Engineer: The target is a fibronectin type-III domain of mouse Contactin-6: APGNINGGGGSRSELVITWEAIPEELQNGEGFGYIVMFRPVGTTAWMKERVALVESSKFIYRNESIMPLSPFEVKVGVYNNEGEGSLSTVTIVYSGED

The starting antibody Fv, numbered sequentially along each chain, is: VH: EVQLQESGAELMKPGASVKISCKATGYTFTDYDMEWIKQRPGHSLEWIGEIDVGYGSAYYNEKVKGKVTFTADASSNTAYMQLSSLTSEDSAVYYCARSGAVFDYWGQGTTLTVSS VL: DIELTQSPATLSVTPGDSVSLSCRASQSIRIVLHWYQQKSHESPRLLIKYANILESGIPSRFSGSGSGTDFTLSINSVETEDFGVYFCQQGLRAPRTFGGGTKLDIK

Modelled complex:
């Protein structure tokens, strides 16, 4: 699972998530990419997005309903053509400022 | 409502292995991660790690790597922690806790005593 | 790892006193700091989440404040049921870490 999950910045209505990319020599299988799971603190349903390797180690979620400086639970994992790998632990990432 | 019921106290010999269970009721088991916390007598709380009980991914504190293994059985709403190669340093109370961004519900604790 | 340092280690007070307990983080954790109470022979109980949000069912004499690295738990007019040990915990990122605790004793 990717480490050094971080975030912040961006405009209001944006959630910016970054992580430390898995080195190429540790990437298993064809079709390697990342899974970003996130949800507002206090909710139960996870939003889940796949990020292709060419898009690298950053994900931006935009939604006008996002409150500024709002906390989100974030997990990042990996996938390839054979399926999904392990997920990180939860990191708290805040949405952008007003 | 939400309850986490842990297995009973254990008295073990050095070198043995033990498996502690944590049965969850009152909520959808797979919606929340399960945390494990250690407390030795007279010491603070120490986070052992967590398991995403739906996805099966486990994360371990580096301090306990090789000592513990987390598993879960979604059909019985039960999480497990196995400790191996027990020593006296493993004598402690072990808690499970539900993670919904914070540790909002805790089991009653399982006392493990490792004695020669 | 993010270290949490609680002070003082022990507070001896008379019921009716007001007290403040300190928790300091080794690096900024924004407001992702939670407080737990543990009475003798019991499991920890969540009191305050995200620095200043009181958990449902916790008496209003408890309050929390702080952000960044310096956090305070305040108890206004301590009652006899409040004696025990108080822990802070950061939830920003793994590994999750706890402070060493502050024991609140009767004087």
């Amino acid at each position: 699972a990717p480490g050094n999950i971080n975030g912040g910045g961006g405009s209001r209505s944006e959630l910016v998530i970054t992580w430390e990319a898995i080195p190429e020599e540790l990437q298993n299988g064809e079709g390697f990419g990342y899974i970003v799971m996130f949800r507002p603190v206090g909710t139960t349903a996870w939003m889940k997005e796949r990020v292709a390797l060419v898009e690298s180690s950053k994900f931006i979620y935009r939604n006008e309903s996002i409150m500024p400086l709002s906390p989100f639970e974030v997990k990042v994992g990996v996938y390839n053509n054979e399926g999904e790998g392990s997920l990180s632990t939860v990191t708290i990432v805040y949405s952008g400022e007003d | 409502e939400v309850q986490l019921q842990e297995s009973g106290a254990e008295l073990m010999k050095p070198g043995a292995s033990v498996k502690i269970s944590c049965k969850a009721t009152g909520y959808t088991f797979t919606d929340y991660d399960m945390e494990w916390i250690k407390q030795r007598p007279g010491h603070s709380l120490e986070w052992i790690g967590e398991i995403d009980v739906g996805y099966g991914s486990a994360y371990y504190n580096e301090k306990v790597k090789g000592k513990v293994t987390f598993t879960a059985d979604a059909s019985s709403n039960t999480a497990y922690m196995q400790l191996s190669s027990l020593t006296s340093e493993d004598s402690a109370v072990y808690y499970c806790a539900r993670s919904g961004a914070v540790f909002d519900y805790w089991g009653q604790g399982t006392t493990l005593t490792v004695s020669s | 790892d993010i270290e949490l340092t609680q002070s003082p280690a022990t507070l001896s007070v008379t019921p009716g006193d007001s007290v403040s307990l300190s928790c300091r983080a080794s690096q900024s954790i924004r407001i992702v700091l939670h407080w737990y109470q543990q009475k003798s022979h019991e499991s920890p109980r969540l009191l305050i989440k995200y620095a200043n949000i009181l958990e449902s069912g916790i008496p209003s004499r408890f309050s929390g404040s702080g952000s960044g690295t310096d956090f305070t738990l305040s108890i206004n007019s301590v009652e006899t049921e409040d004696f025990g040990v108080y822990f802070c915990q950061q939830g920003l990122r793994a590994p999750r870490t706890f402070g060493g605790g502050t024991k609140l004793d009767i004087k």

Analyst: The structures and every effect on binding are a model's plausible estimates, and none of them is measured.

Engineer: The first trial pairs VL I31T with VL R93K. Ile31 only grazes target Tyr94, and Arg93 brushes target Ile5, Asn6, Val90 and Thr91. What happens?

Analyst: Predicted affinity is higher, and both mutations enter the parent sequence. Thr31 hydrogen-bonds to target Tyr94, Lys93 stays lightly against target Val90 and Thr91, and VH Ala101 leaves target Val41. The hydrogen bond may help, but the two mutations cannot be separated.

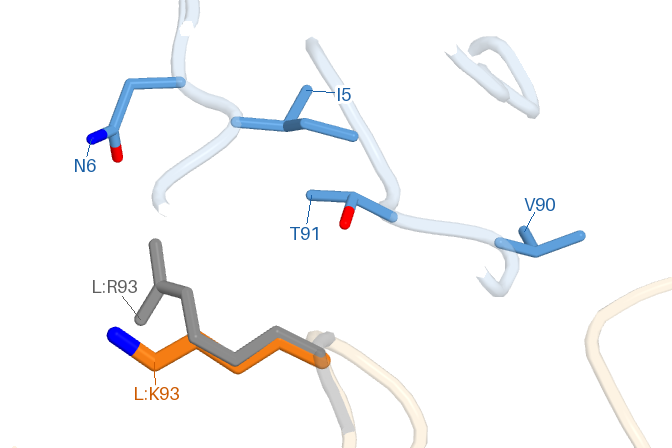
VL R93K is shown near target Ile5, Asn6, Val90 and Thr91, with the old side chain gray, the new one orange and the target blue. Throughout, dashed lines are the polar contacts of just the one model drawn; the discussion ignores those that don't recur across predictions.

Engineer: What about VL Y50H? Tyr50, in CDR-L2, rests on target Val41.

Analyst: The modelled interaction gets much weaker, so Tyr50 stays. His50 still touches Val41, so the contacts alone do not explain the drop. Perhaps a smaller, more polar ring covers that hydrophobic side chain less well.

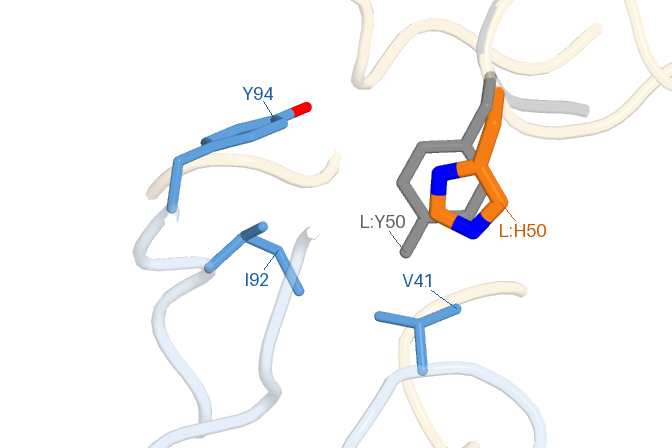
VL Y50H is shown with target Val41, Ile92 and Tyr94.

Engineer: Next come VL L92F and R96Y, in CDR-L3. Leu92 lies against target Ile92 and shares a backbone hydrogen bond with it, while Arg96 bonds to the backbone of target Val90.

Analyst: The calculation strongly disfavors the pair, and it is dropped. No reliable binding arrangement emerges. Aromatic rings may fit poorly where the loop runs so close to the target backbone, though either mutation could be responsible.

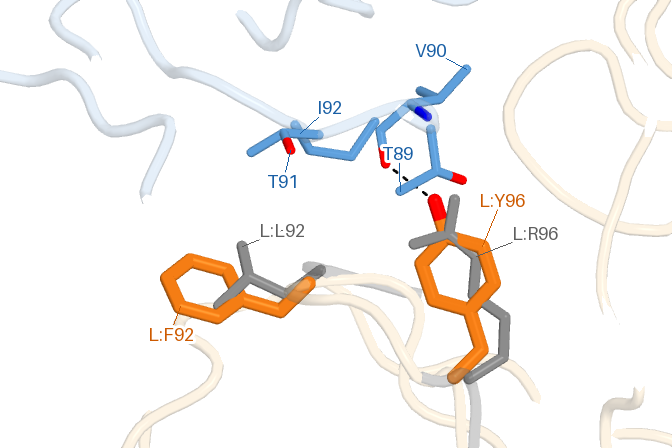
VL R96Y and L92F are shown with target Thr89, Val90, Thr91 and Ile92.

Engineer: How about VL Y50I with VL G91I? Tyr50 has its contact with target Val41, and Gly91 hardly reaches target Ile92.

Analyst: The modelled interface deteriorates, and neither is kept. Ile50 meets target Val41 and Pro71, Ile91 meets target Ile92, and VH Tyr59 gains a hold on target Leu87. However, VL Leu92 loses its backbone hydrogen bond, and VH Asp31 and Glu50 lose packing. A branched side chain in place of glycine may displace CDR-L3, and losing the tyrosine may also cost something.

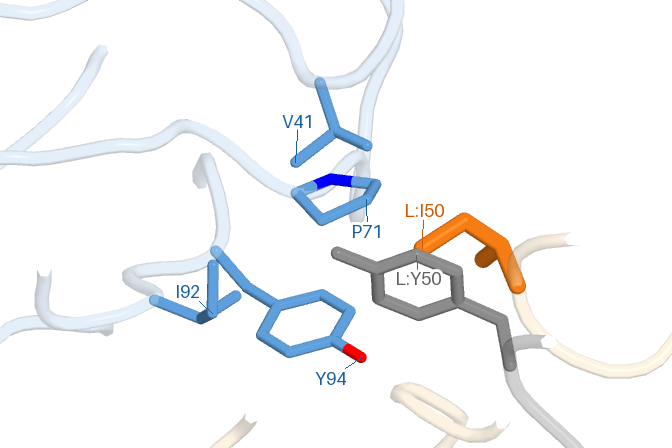
VL Y50I is shown with target Val41, Pro71, Ile92 and Tyr94.

Engineer: Now take VH Y32Q and Y55R. Tyr32 leans on target Thr44. Tyr55, in CDR-H2, covers target Met37 and Leu87 and hydrogen-bonds to target Lys48 and Glu84.

Analyst: Predicted affinity is lower, so the parent sequence stands. Gln32 only skims target Arg39 and Thr44. Arg55 forms a salt bridge with Glu84 and bonds to the backbone of target Gly85, but it brings positive charge close to Lys48. That repulsion may offset the gain, and VH Ser57 also lets go of Leu87.

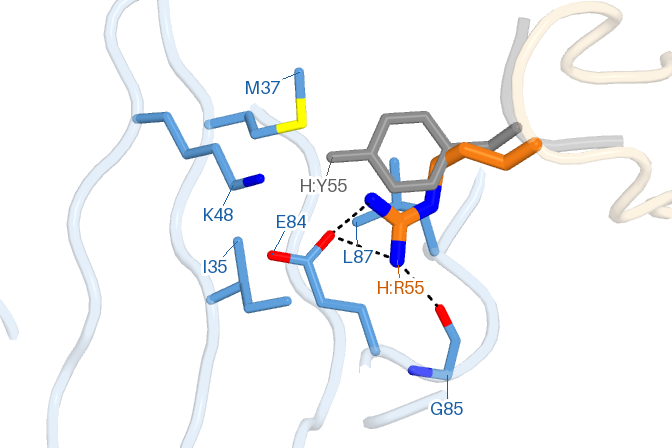
VH Y55R is shown with target Met37, Lys48, Glu84, Gly85 and Leu87.

Engineer: Suppose that same tyrosine changes by VH Y55L, together with VL V32M. Val32 sits against target Ile92 and Tyr94.

Analyst: This is predicted to be severely damaging, and it is set aside. The model cannot place the antibody with confidence. A longer methionine might crowd the site that valine fills, but the pair does not reveal which mutation is at fault.

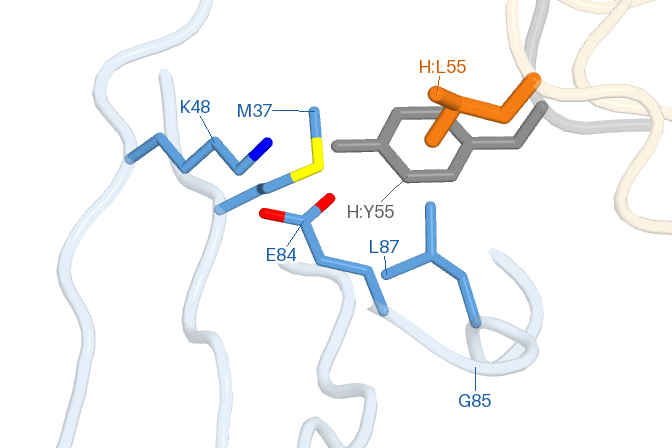
VH Y55L is shown with target Met37, Lys48, Glu84, Gly85 and Leu87.

Engineer: Then there is VH S99G with VL T31L. Ser99, in CDR-H3, has no lasting target contact, and Thr31 has its hydrogen bond to target Tyr94.

Analyst: The calculation favors this, and both join the parent sequence. Gly99 makes no stable contact either, Leu31 merely brushes Tyr94, and VH Ala101 comes off target Glu73. The contacts do not account for the gain, though glycine might let the loop settle differently. The Thr31 hydrogen bond appears dispensable.

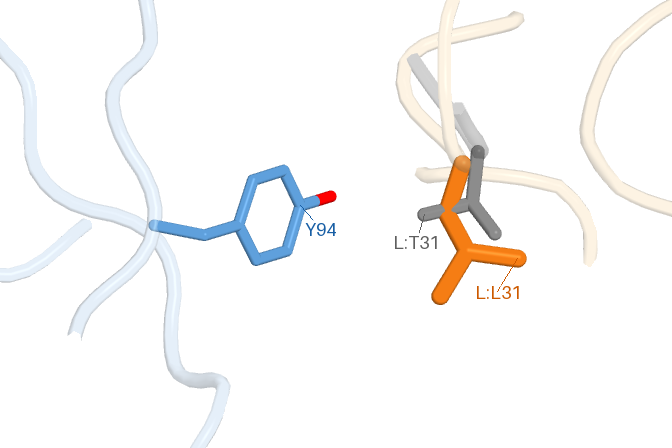
VL T31L is shown beside target Tyr94.

Engineer: What does VH A58T do? Ala58 is in CDR-H2, without any consistent target contact.

Analyst: It is predicted to be tolerated, with no real change, and is not adopted. Thr58 also stays clear of the target, which probably explains the indifference.

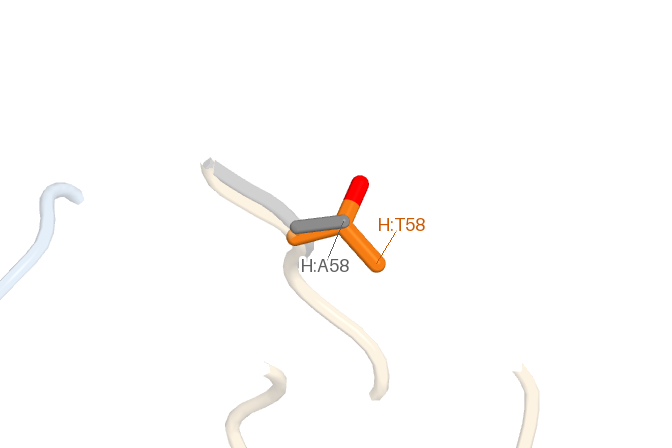
VH A58T is shown with no target residue near enough to draw.

Engineer: Consider VL V32I with VL R96Y. Val32 contacts target Ile92 and Tyr94, and Arg96 bonds to the backbone of target Val90.

Analyst: Predicted affinity is far lower, and both are discarded. Ile32 and Tyr96 keep those contacts, yet VL Leu92 loses its backbone bond to target Ile92, and VH Ser57 loses packing on target Leu87. Added bulk may push CDR-L3 out of position. Both trials containing R96Y fare very badly, as do both that enlarge Val32, but neither position changes alone.

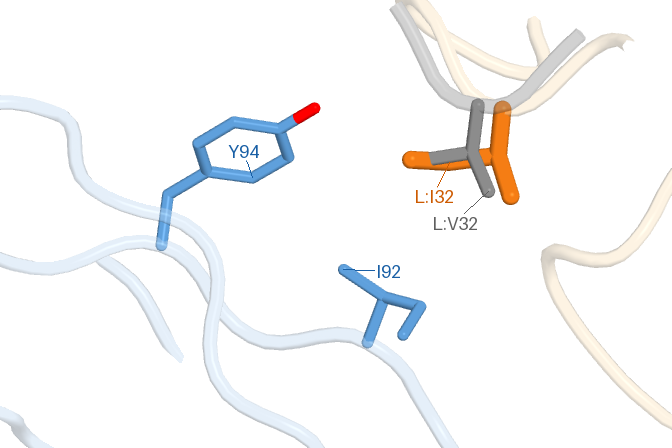
VL V32I is shown with target Ile92 and Tyr94.

Engineer: And VH D52L with Y55F? Asp52 forms a salt bridge with target Lys75, while Tyr55 touches target Met37 and Leu87 and bonds to Lys48 and Glu84.

Analyst: The modelled interaction gets weaker, leaving the parent sequence as it is. Leu52 lies against target Lys75 and Leu87, and Phe55 against target Met37, Trp46 and Leu87, without the polar bonds. VH Tyr59 takes over from VH Ser57 in bonding to the Leu87 backbone. Hydrophobic packing is probably a poor substitute for a charged partner to Lys75.

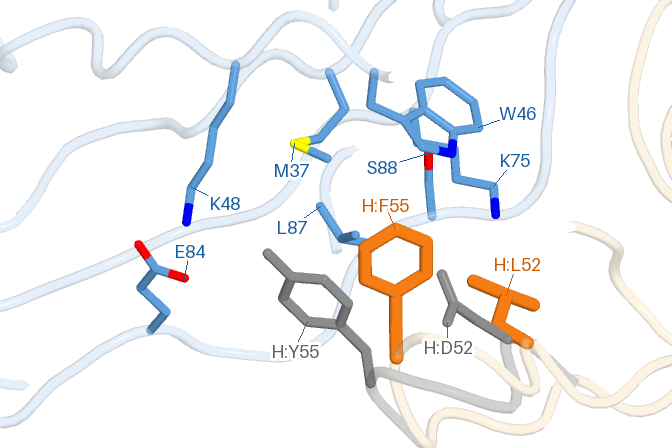
VH Y55F and D52L are shown with target Met37, Trp46, Lys48, Lys75, Glu84 and Leu87.

Engineer: What if VH Y55V comes alone, replacing the ring that spans target Met37, Lys48, Glu84 and Leu87?

Analyst: The modelled interface scores about the same, and Tyr55 remains. Val55 only grazes Leu87, so the tyrosine's many contacts seem to add little net benefit. This suggests that the earlier losses involving VH position 55 come from the accompanying mutations or the particular replacement, more than from removing tyrosine.

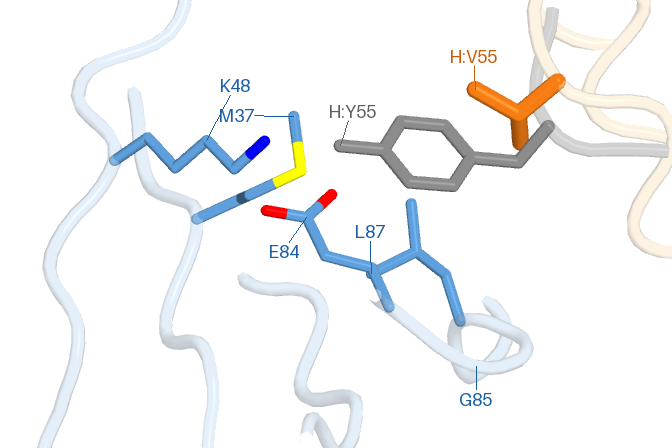
VH Y55V is shown with target Met37, Lys48, Glu84, Gly85 and Leu87.

Engineer: Next is VH A101H, in CDR-H3. Ala101 now nestles against target Ile92.

Analyst: The calculation disfavors it, so alanine stays. His101 keeps Ile92 and also reaches target Glu73. The added contact does not pay off, possibly because the space suits a methyl group better than a polar ring.

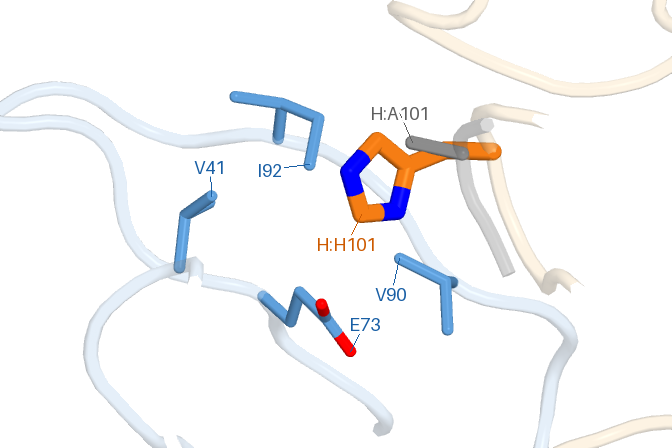
VH A101H is shown with target Val41, Glu73, Val90 and Ile92.

Engineer: How does VH Y32L fare? Tyr32, in CDR-H1, rests on target Thr44.

Analyst: Predicted affinity is essentially unchanged, and the mutation is not carried forward. Leu32 leaves Thr44 and just brushes target Arg39. The ring's contact therefore seems minor, which points more toward Y55R in the earlier pair with Y32Q.

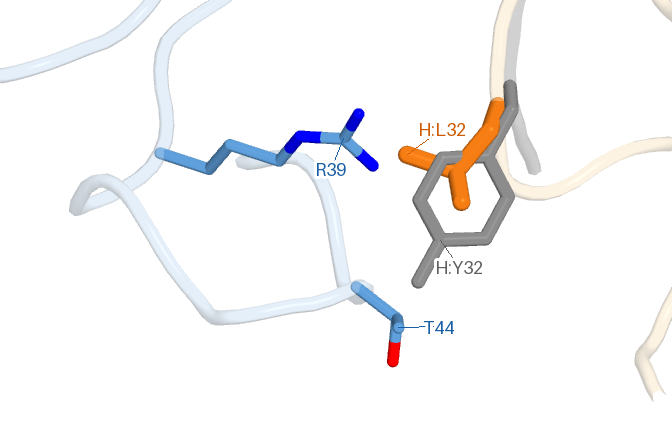
VH Y32L is shown with target Arg39 and Thr44.

Engineer: What about VH A101K, again replacing the alanine against target Ile92?

Analyst: The modelled interface deteriorates sharply, and Ala101 is retained. The model finds no dependable docking for this variant. Target Glu73 might look like a partner for lysine, but together with the histidine result, this suggests too little room for a large polar side chain.

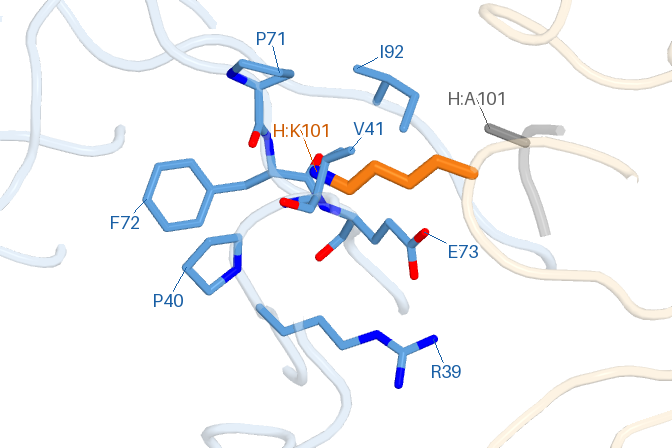
VH A101K, laid onto the parent sequence's pose, is shown with target Arg39, Val41, Pro71, Glu73 and Ile92.

Engineer: Now VH D52G comes with VH Y59F. Asp52 pairs with target Lys75, and Tyr59 lies on target Thr89.

Analyst: The pair is predicted to be damaging and is left out. Phe59 spreads across target Leu87, Ser88 and Thr89, but Gly52 holds no contact, and VH Tyr55 loses its bonds to target Lys48 and Glu84. Both trials that remove Asp52 lose ground, which suggests its salt bridge matters, although each includes another mutation.

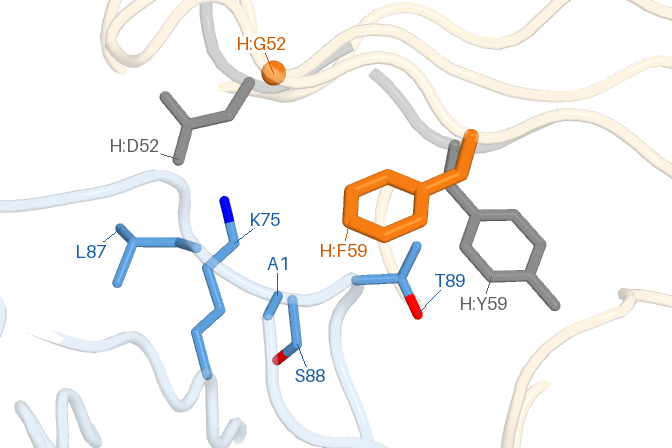
VH Y59F and D52G are shown with target Lys75, Leu87, Ser88 and Thr89.

Engineer: And VH Y59H by itself, replacing the tyrosine on target Thr89?

Analyst: The modelled interaction gets stronger, and His59 enters the parent sequence. It keeps Thr89, adds packing on target Ser88 and hydrogen-bonds to the backbone of target Leu87. A compact ring with a nitrogen donor seems well suited to this loop's exposed backbone.

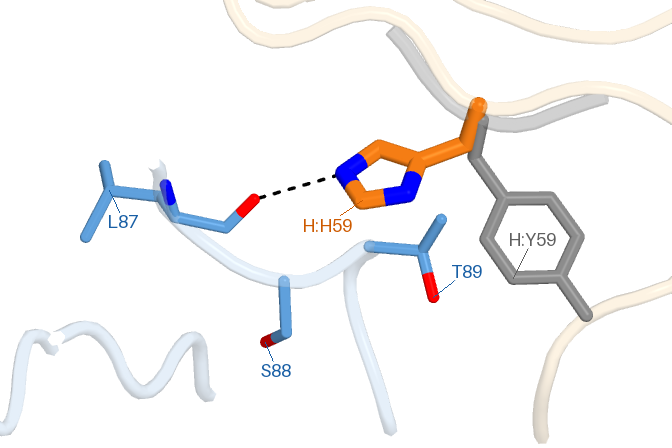
VH Y59H is shown with target Leu87, Ser88 and Thr89.

Engineer: Which design is best overall?

Analyst: It is that last one, which differs from the start by VH Y59H and S99G and VL I31L and R93K. Its predicted affinity is much higher than the starting design's, and its interface is confidently modelled. The sequence is: VH: EVQLQESGAELMKPGASVKISCKATGYTFTDYDMEWIKQRPGHSLEWIGEIDVGYGSAHYNEKVKGKVTFTADASSNTAYMQLSSLTSEDSAVYYCARGGAVFDYWGQGTTLTVSS VL: DIELTQSPATLSVTPGDSVSLSCRASQSIRLVLHWYQQKSHESPRLLIKYANILESGIPSRFSGSGSGTDFTLSINSVETEDFGVYFCQQGLKAPRTFGGGTKLDIK

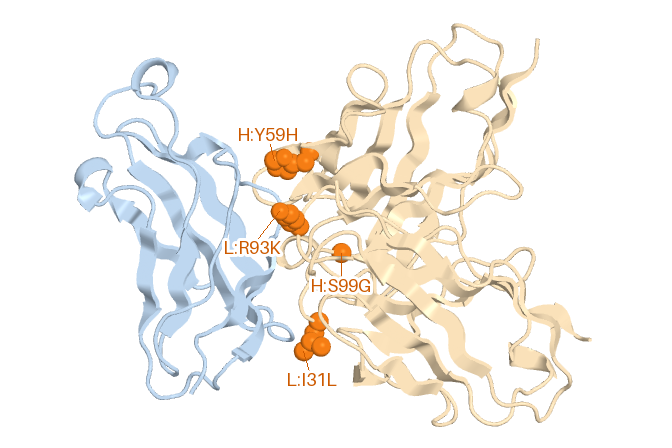
The whole final complex is shown with the target pale blue, the binder pale orange and the side chains that differ from the start as orange spheres.

Engineer: So what does this target want from a binder?

Analyst: The predictions favor a close fit along target Leu87 to Tyr94, with hydrogen bonds to its backbone. VH Ser57 and His59 bond to Leu87, VL Arg96 to Val90, and VL Leu92 to Ile92. Compact hydrophobic residues, VH Ala101 and VL Val32, suit target Ile92, and VL Tyr50 is preferred over target Val41. Target Lys75 appears to want acidic partners, supplied by VH Asp33 and Asp52. There is more freedom at VH 32, 55 and 58, where leucine, valine and threonine respectively are tolerated.

The calculation argues against large polar side chains at VH 101 and histidine at VL 50. On the less certain evidence of paired mutations, it also disfavors removing VH Asp52, placing positive charge beside target Lys48, and adding bulk at VL 32, 91 or 92 or a tyrosine at VL 96. Extra contacts are a poor bargain in these predictions when the backbone bond to target Ile92 or the salt bridge from VH Asp52 is lost.